# Shaping a nanobody against a DUF4327 protein

The target is a small DUF4327 domain-containing protein from cyanobacteria (Cyanophyceae), and the sequence used here may represent just one domain.

Target sequence: MTQQVIHPMVKLQRNVQSLVDSQIIKPTDSIWKIALLYGDEWQHWKRELADFGFTMQDPVKELLAVEGWDEE

Starting nanobody: QVQLQESGGGLVQPGGSLRLSCAASGRSFSTSLMSWFRQAPGKEREFVAVAAPGGGSTFYADSVQGRFTVSRDDAKNTVYLQMNSLKPEDTAVYYCAIFELSPDSPIKDYWGQGTQVTVSS

The two are predicted to dock like this:
Amino acid sequence: MTQQVIHPMVKLQRNVQSLVDSQIIKPTDSIWKIALLYGDEWQHWKRELADFGFTMQDPVKELLAVEGWDEE
Amino acid sequence: QVQLQESGGGLVQPGGSLRLSCAASGRSFSTSLMSWFRQAPGKEREFVAVAAPGGGSTFYADSVQGRFTVSRDDAKNTVYLQMNSLKPEDTAVYYCAIFELSPDSPIKDYWGQGTQVTVSS
């Protein structure tokens, strides 16, 4: 009946939270910093973030605050 | 299997310099974050510096910005920390840490055993 589907953006949120917990990034840093840390692998996320209305200038804390990716 | 070995710590006078190295073994980390943290007695471990993969950007804690420089040599699987203008407040055990980032997996982290840096007159 039910399958547990973890939205791909939840995986990114969890990893970004780990970077915040490590102090490597701050919640007030822009999403640009995540892109710089991921390097070439960032292209996996850029389109999805834009589809959900995020810009690279938005603060990391707003990405972390999203609770319902699949409600769009 | 994965081992991180820091070296280069020691005793230095205020205003002096030290260069730390951390060699990783077991596999290549050329696509990972290479970083430094430190822990002073009685305090929580804190972030110092990170070098992004692929010749990418570096980032620093505010307390060391302008004095410390992180760099990496992926051919040697090694990260470095050049510490200049050292202050007594920089006294700590310094740890290297490597973070494997992946779009679809939890971050994996690896830590060294630490090297002592003491800044004292």

The site is mostly helical. It offers nonpolar and aromatic side chains (Leu19, Leu36, Leu37, Tyr38, Trp45) among polar ones (Lys11, Asn15, Ser18, Ser22, Lys33, Glu41, His44), along with a loop bearing Gln23, Ile24 and Lys26. Residues are numbered sequentially along each chain, without an antibody numbering scheme.

All structures and binding outcomes here come from computational prediction, and none has been measured at the bench. Each round makes one replacement in the parent sequence, meaning the best design so far, and compares the two.

## CDR3 and CDR2 against the helical face

Round 1 makes the replacement L101Y in CDR3, where the binder's Leu101 rests against the target's Tyr38. The resulting complex is predicted to be far looser than that of the parent sequence. The variant cannot be placed on the target with confidence, so its contacts are unknown. One possibility is that tyrosine's long, rigid ring does not fit a space suited to leucine.

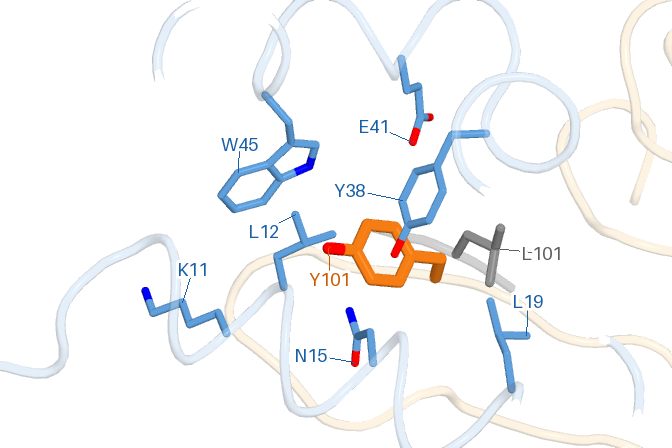
L101Y, overlaid on the parent's pose near target Asn15, Leu19 and Tyr38, with the old side chain gray, the new one orange and target residues blue. In every panel, a dashed line is a polar contact in that particular model; the discussion ignores those that don't recur across predictions.

Round 2 tests V50A in CDR2, where Val50 only grazes the target's Ile24 and Leu37. Relative to the parent sequence, this is expected to make a much poorer binder. No reliable binding arrangement emerges. Such light contacts hardly explain the loss, though valine's two methyl groups may support neighbouring binder side chains.

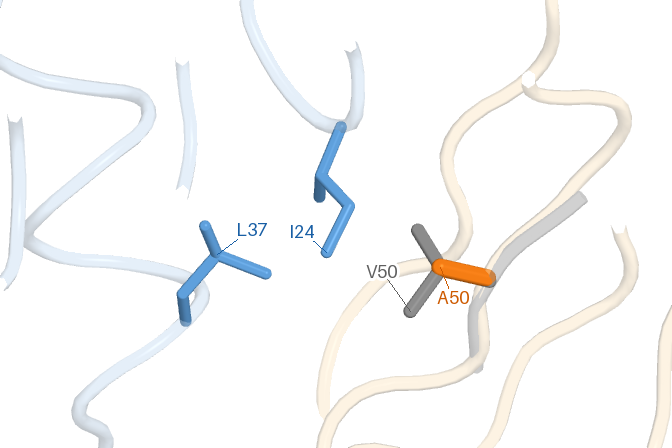
V50A beside target Ile24 and Leu37.

Round 3 introduces P106S at a CDR3 proline that just brushes the target's Asn15. The prediction marks this as a much worse binder, and leaves its placement uncertain. Proline's ring restricts the backbone, so it may hold the loop in a shape that the more flexible serine cannot maintain.

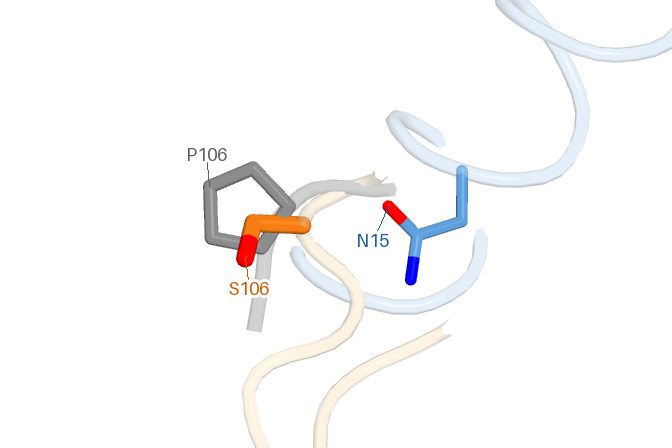
P106S, overlaid on the parent's pose beside target Asn15.

Round 4 moves one residue along to I107T. The binder's Ile107 makes a backbone hydrogen bond to the target's Asn15 and packs against both Asn15 and Leu19. The variant's predicted affinity falls sharply, and no trustworthy model of the complex is obtained. Threonine keeps isoleucine's branch near the backbone but brings a hydroxyl group, which may be unwelcome in this partly nonpolar setting.

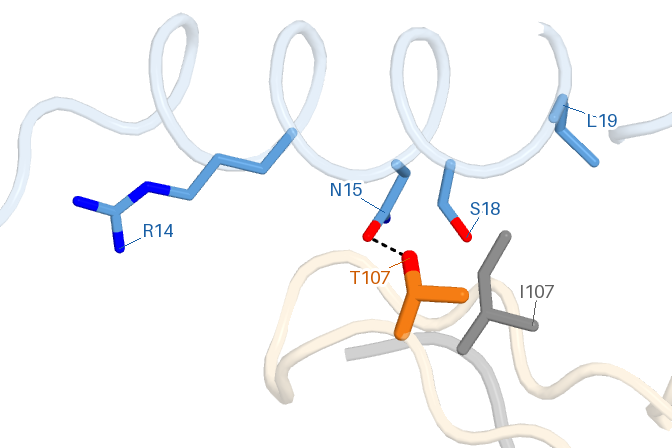
I107T near target Asn15, Ser18 and Leu19.

## Around Leu36, Leu37 and Tyr38

Round 5 makes F59Q in CDR2, where the ring of Phe59 lies across the target's Lys33, Leu36 and Leu37. The model points to a loss of affinity. Gln59 still packs against Lys33 but no longer against either leucine. A broad, flat ring can cover several side chains at once, and a slender glutamine apparently cannot reproduce that fit.

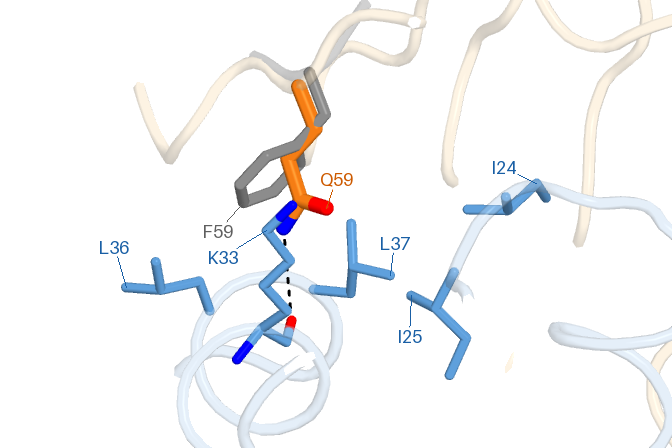
F59Q near target Lys33, Leu36 and Leu37.

Round 6 returns to Leu101, the binder's contact with target Tyr38, with L101H. This complex is likely to be much looser than that of the parent sequence, and its geometry is left unresolved. Histidine is smaller than tyrosine, yet both are flat rings with polar atoms, which suggests that the position prefers leucine's aliphatic shape.

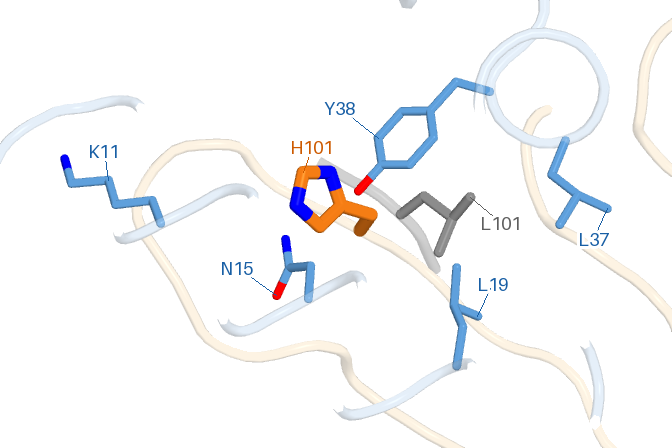
L101H, overlaid on the parent's pose near target Leu19, Leu37 and Tyr38.

Round 7 tests F59G, removing the side chain that spans the target's Lys33, Leu36 and Leu37. Compared with the parent sequence, the variant is predicted to be a far poorer binder. It finds no dependable position on the target. Glycine offers nothing to cover the two leucines, and it may also loosen the binder's backbone.

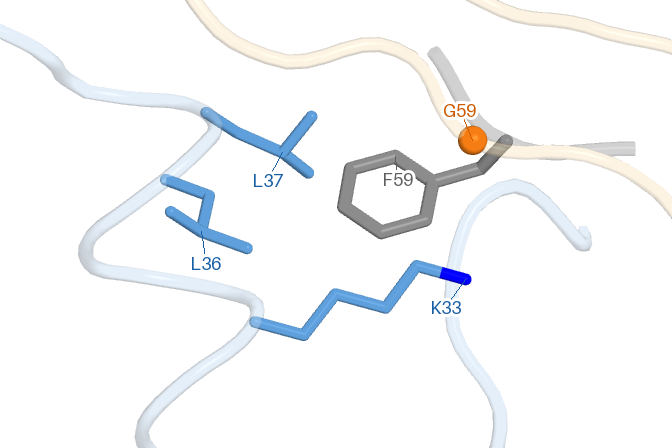
F59G near target Lys33, Leu36 and Leu37.

Round 8 introduces S57A in CDR2, where Ser57 makes only glancing contact with the target's Leu36. The computed verdict is a better binder. Ala57 now packs against Leu36, plausibly because removing the hydroxyl leaves a small nonpolar group that sits more comfortably beside a leucine. S57A is carried forward into the parent sequence.

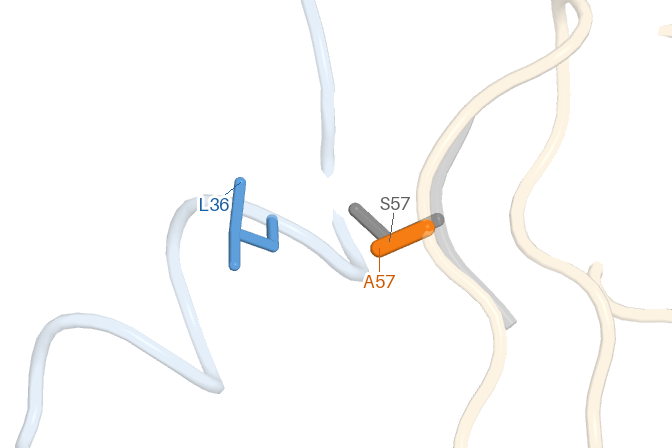
S57A beside target Leu36.

## CDR3 and the neighbourhood of Asn15

Round 9 makes K108R at a CDR3 lysine that has no consistent contact with the target. Predicted affinity is essentially maintained. Arg108 makes no lasting contact either, and exchanging one long, positive side chain for another away from the target would be expected to change little. The parent sequence keeps its lysine.

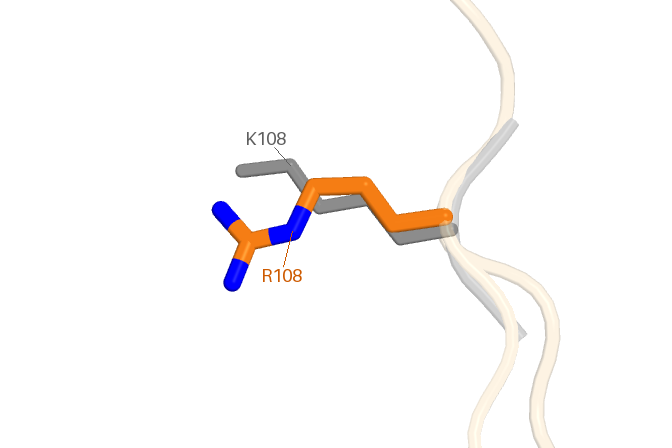
K108R, with no target residue near enough to be drawn.

Round 10 tests P106N, again replacing the proline that lightly touches the target's Asn15. The prediction signals weaker binding. Asn106 touches Asn15 just as lightly, but elsewhere in the loop the binder's Pro103 loses its packing against target His44. A change three residues away supports the idea that Pro106 helps set the shape of CDR3.

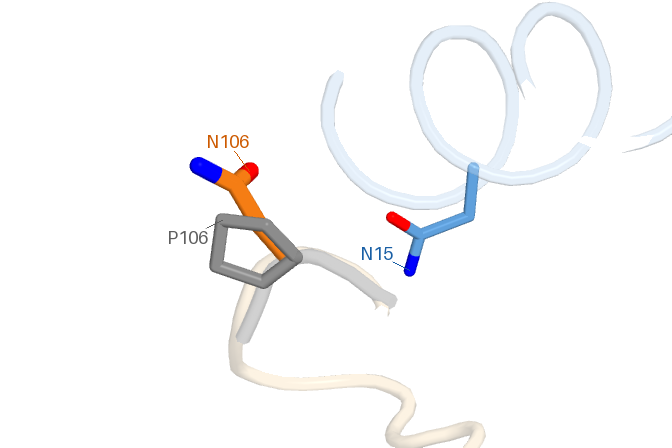
P106N beside target Asn15.

Round 11 introduces L101V, shortening the binder side chain that packs against target Tyr38. The modelled complex is far looser than that of the parent sequence. Val101 only skims Leu19 and Tyr38, and the binder's Pro103 again loses its packing on His44. Valine is nonpolar but seems too short. Taken with tyrosine and histidine, it suggests that both leucine's reach and its shape matter.

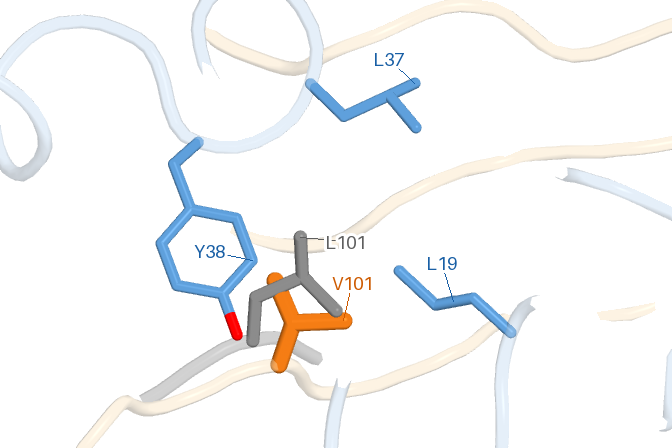
L101V near target Leu19, Leu37 and Tyr38.

Round 12 repeats I107T, now in a parent sequence containing Ala57. The isoleucine being replaced still packs against the target's Asn15 and Leu19, with a backbone hydrogen bond to Asn15. Threonine is once more predicted to make a much poorer binder.

This time the contacts can be read. Thr107 retains the backbone bond and adds another hydrogen bond to Asn15, but loses the packing on both target residues, while the binder's Leu101 picks up Leu19. A new hydrogen bond need not be a net gain, since its partners must give up bonds to water, and here it apparently fails to repay the lost packing.

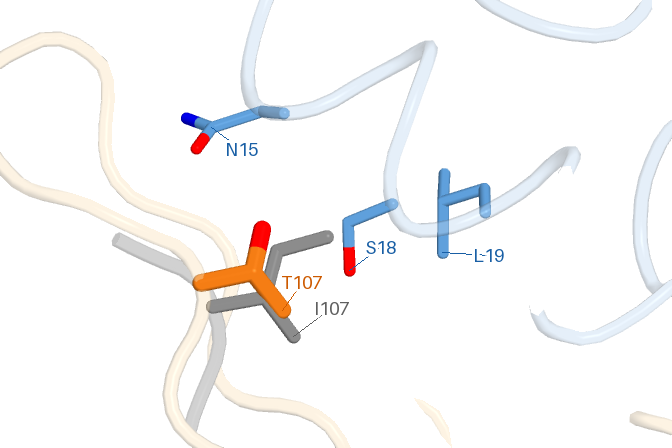
I107T beside target Asn15, Ser18 and Leu19.

Round 13 makes P106H at the binder proline bordering target Asn15. The model rates this a much worse binder and cannot settle on how it sits. Serine, asparagine and histidine differ in size, yet all lower predicted affinity. All are polar and lack proline's backbone constraint, and with so little direct contact here, the constraint is the likelier explanation.

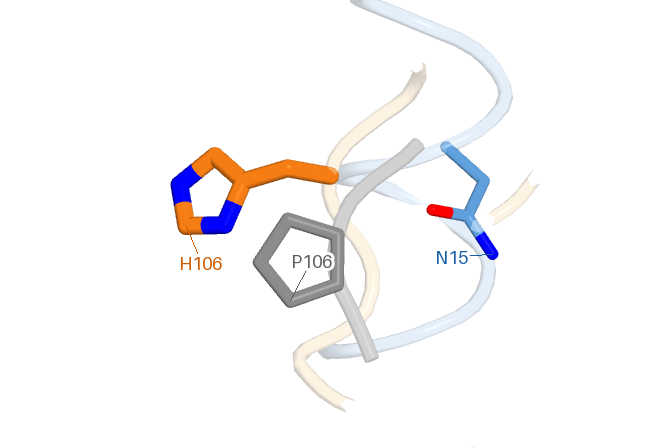
P106H beside target Asn15.

Round 14 tests I107V, trimming one carbon from the side chain that lies against the target's Asn15 and Leu19. The variant's computed affinity stays about the same. Val107 keeps the backbone hydrogen bond and the packing on Asn15, and trades Leu19 for Ser18, while the binder's Leu101 again takes up Leu19.

Valine and threonine are nearly the same size, and both give up Leu19, so their different outcomes point to threonine's polarity as the problem. The parent sequence retains Ile107.

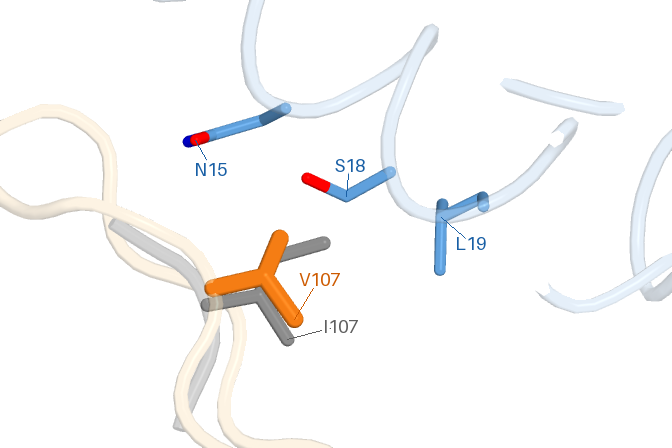
I107V beside target Asn15, Ser18 and Leu19.

## The CDR2 contact patch and the margins of the interface

Round 15 introduces F59I in place of the binder ring that covers target Lys33, Leu36 and Leu37. The prediction indicates a large loss of affinity. Ile59 packs against Lys33 and Leu37 but misses Leu36. Nonpolar character alone is evidently insufficient, and the three replacements tried here suggest a need for phenylalanine's breadth. The contacts do not explain why the drop is steeper than it was for glutamine.

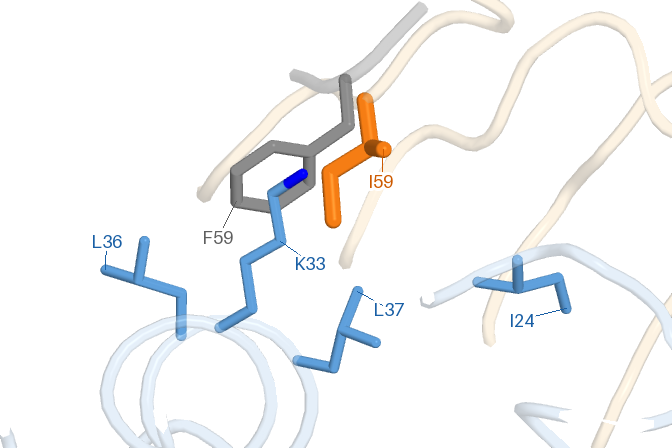
F59I near target Lys33, Leu36 and Leu37.

Round 16 makes S102D in CDR3, where Ser102 sits in faint contact with the target's Asn15 and Trp45. The complex is likely to be looser than that of the parent sequence. Asp102 still grazes Asn15 but no longer reaches Trp45. That small change is an incomplete explanation, and there may also be a cost to placing a charge at the interface without a partner.

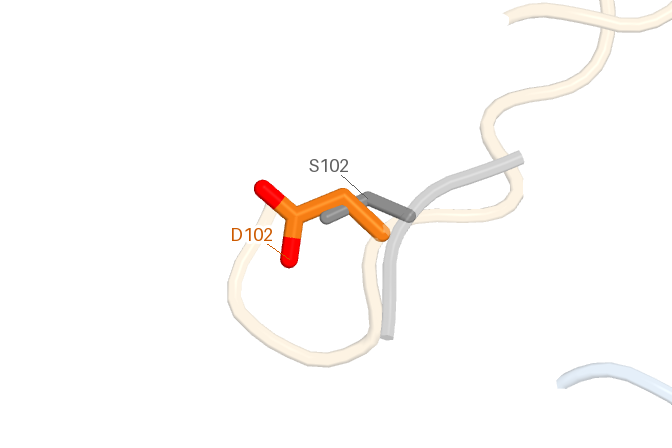
S102D, shown without any target residues.

Round 17 tests G56I in CDR2, at a glycine with no persistent target contact. Relative to the parent sequence, it is predicted to make a better binder. Ile56 has no persistent contact either, so the contacts do not account for the gain. A branched residue allows far fewer backbone conformations than glycine and might steady the loop beside Ala57, but this is conjecture. G56I is carried forward.

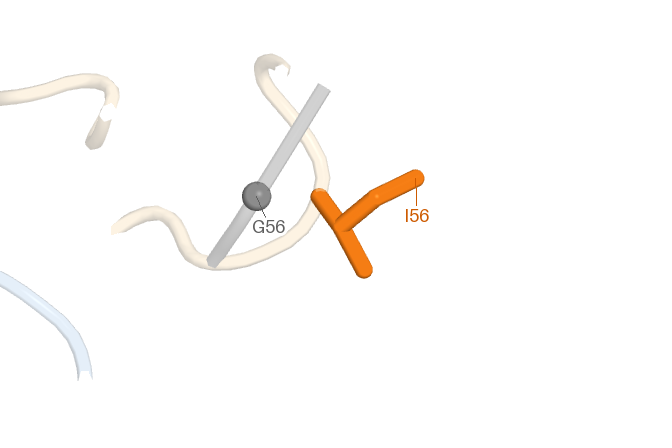
G56I, with no target residue close enough to appear.

## The assembled interface

The best design overall combines G56I and S57A. It is predicted to bind better than the starting nanobody, and its interface is modelled with confidence.

Final nanobody: QVQLQESGGGLVQPGGSLRLSCAASGRSFSTSLMSWFRQAPGKEREFVAVAAPGGIATFYADSVQGRFTVSRDDAKNTVYLQMNSLKPEDTAVYYCAIFELSPDSPIKDYWGQGTQVTVSS

Most starting contacts persist. The binder's Leu101 now also packs against target Leu37, and its Pro103 against Glu41, while the backbone hydrogen bond from binder Phe47 to target Gln23 is no longer seen.

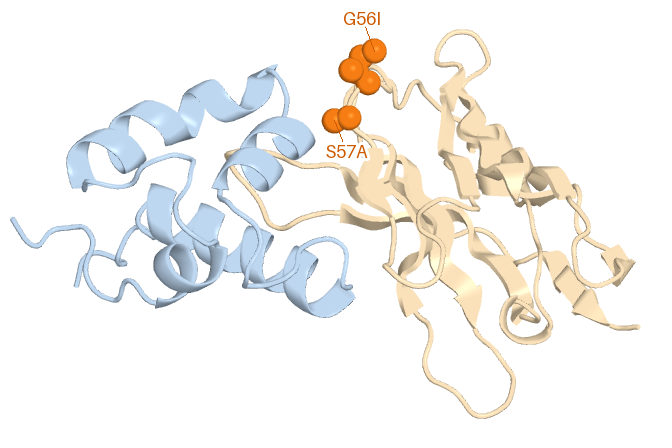
The whole final complex, with the target pale blue, the binder pale orange and the side chains introduced by G56I and S57A as orange spheres.

## What this target wants from a binder

The predictions favor closely fitted nonpolar side chains at three binder positions. Position 59 is best served by phenylalanine, spread over the target's Lys33, Leu36 and Leu37. Position 101 suits leucine, against Leu37 and Tyr38. Position 107 accepts isoleucine or valine, packed against Asn15, which also forms hydrogen bonds with the binder's backbone at 105 and 107.

Around these, the predictions favor keeping Val50, Ser102 and Pro106 despite their light contacts, with alanine at 57 beside target Leu36 and isoleucine at 56. Lysine and arginine serve equally at 108.

Other binder residues contribute to the modelled interface but were never varied, so their preferences are unknown. Leu33 and Ala52 meet target Leu37, while Phe37, Phe47 and Phe99 gather around Ile24. Pro103 rests on Glu41, His44 and Trp45, and Asp62 forms a salt bridge with Lys26.

The predictions argue against shrinking the side chains at 50, 59 or 101, placing a polar ring at 101, adding a negative charge at 102, exchanging Pro106 for a polar residue, or trading nonpolar packing at 107 for a hydrogen bond.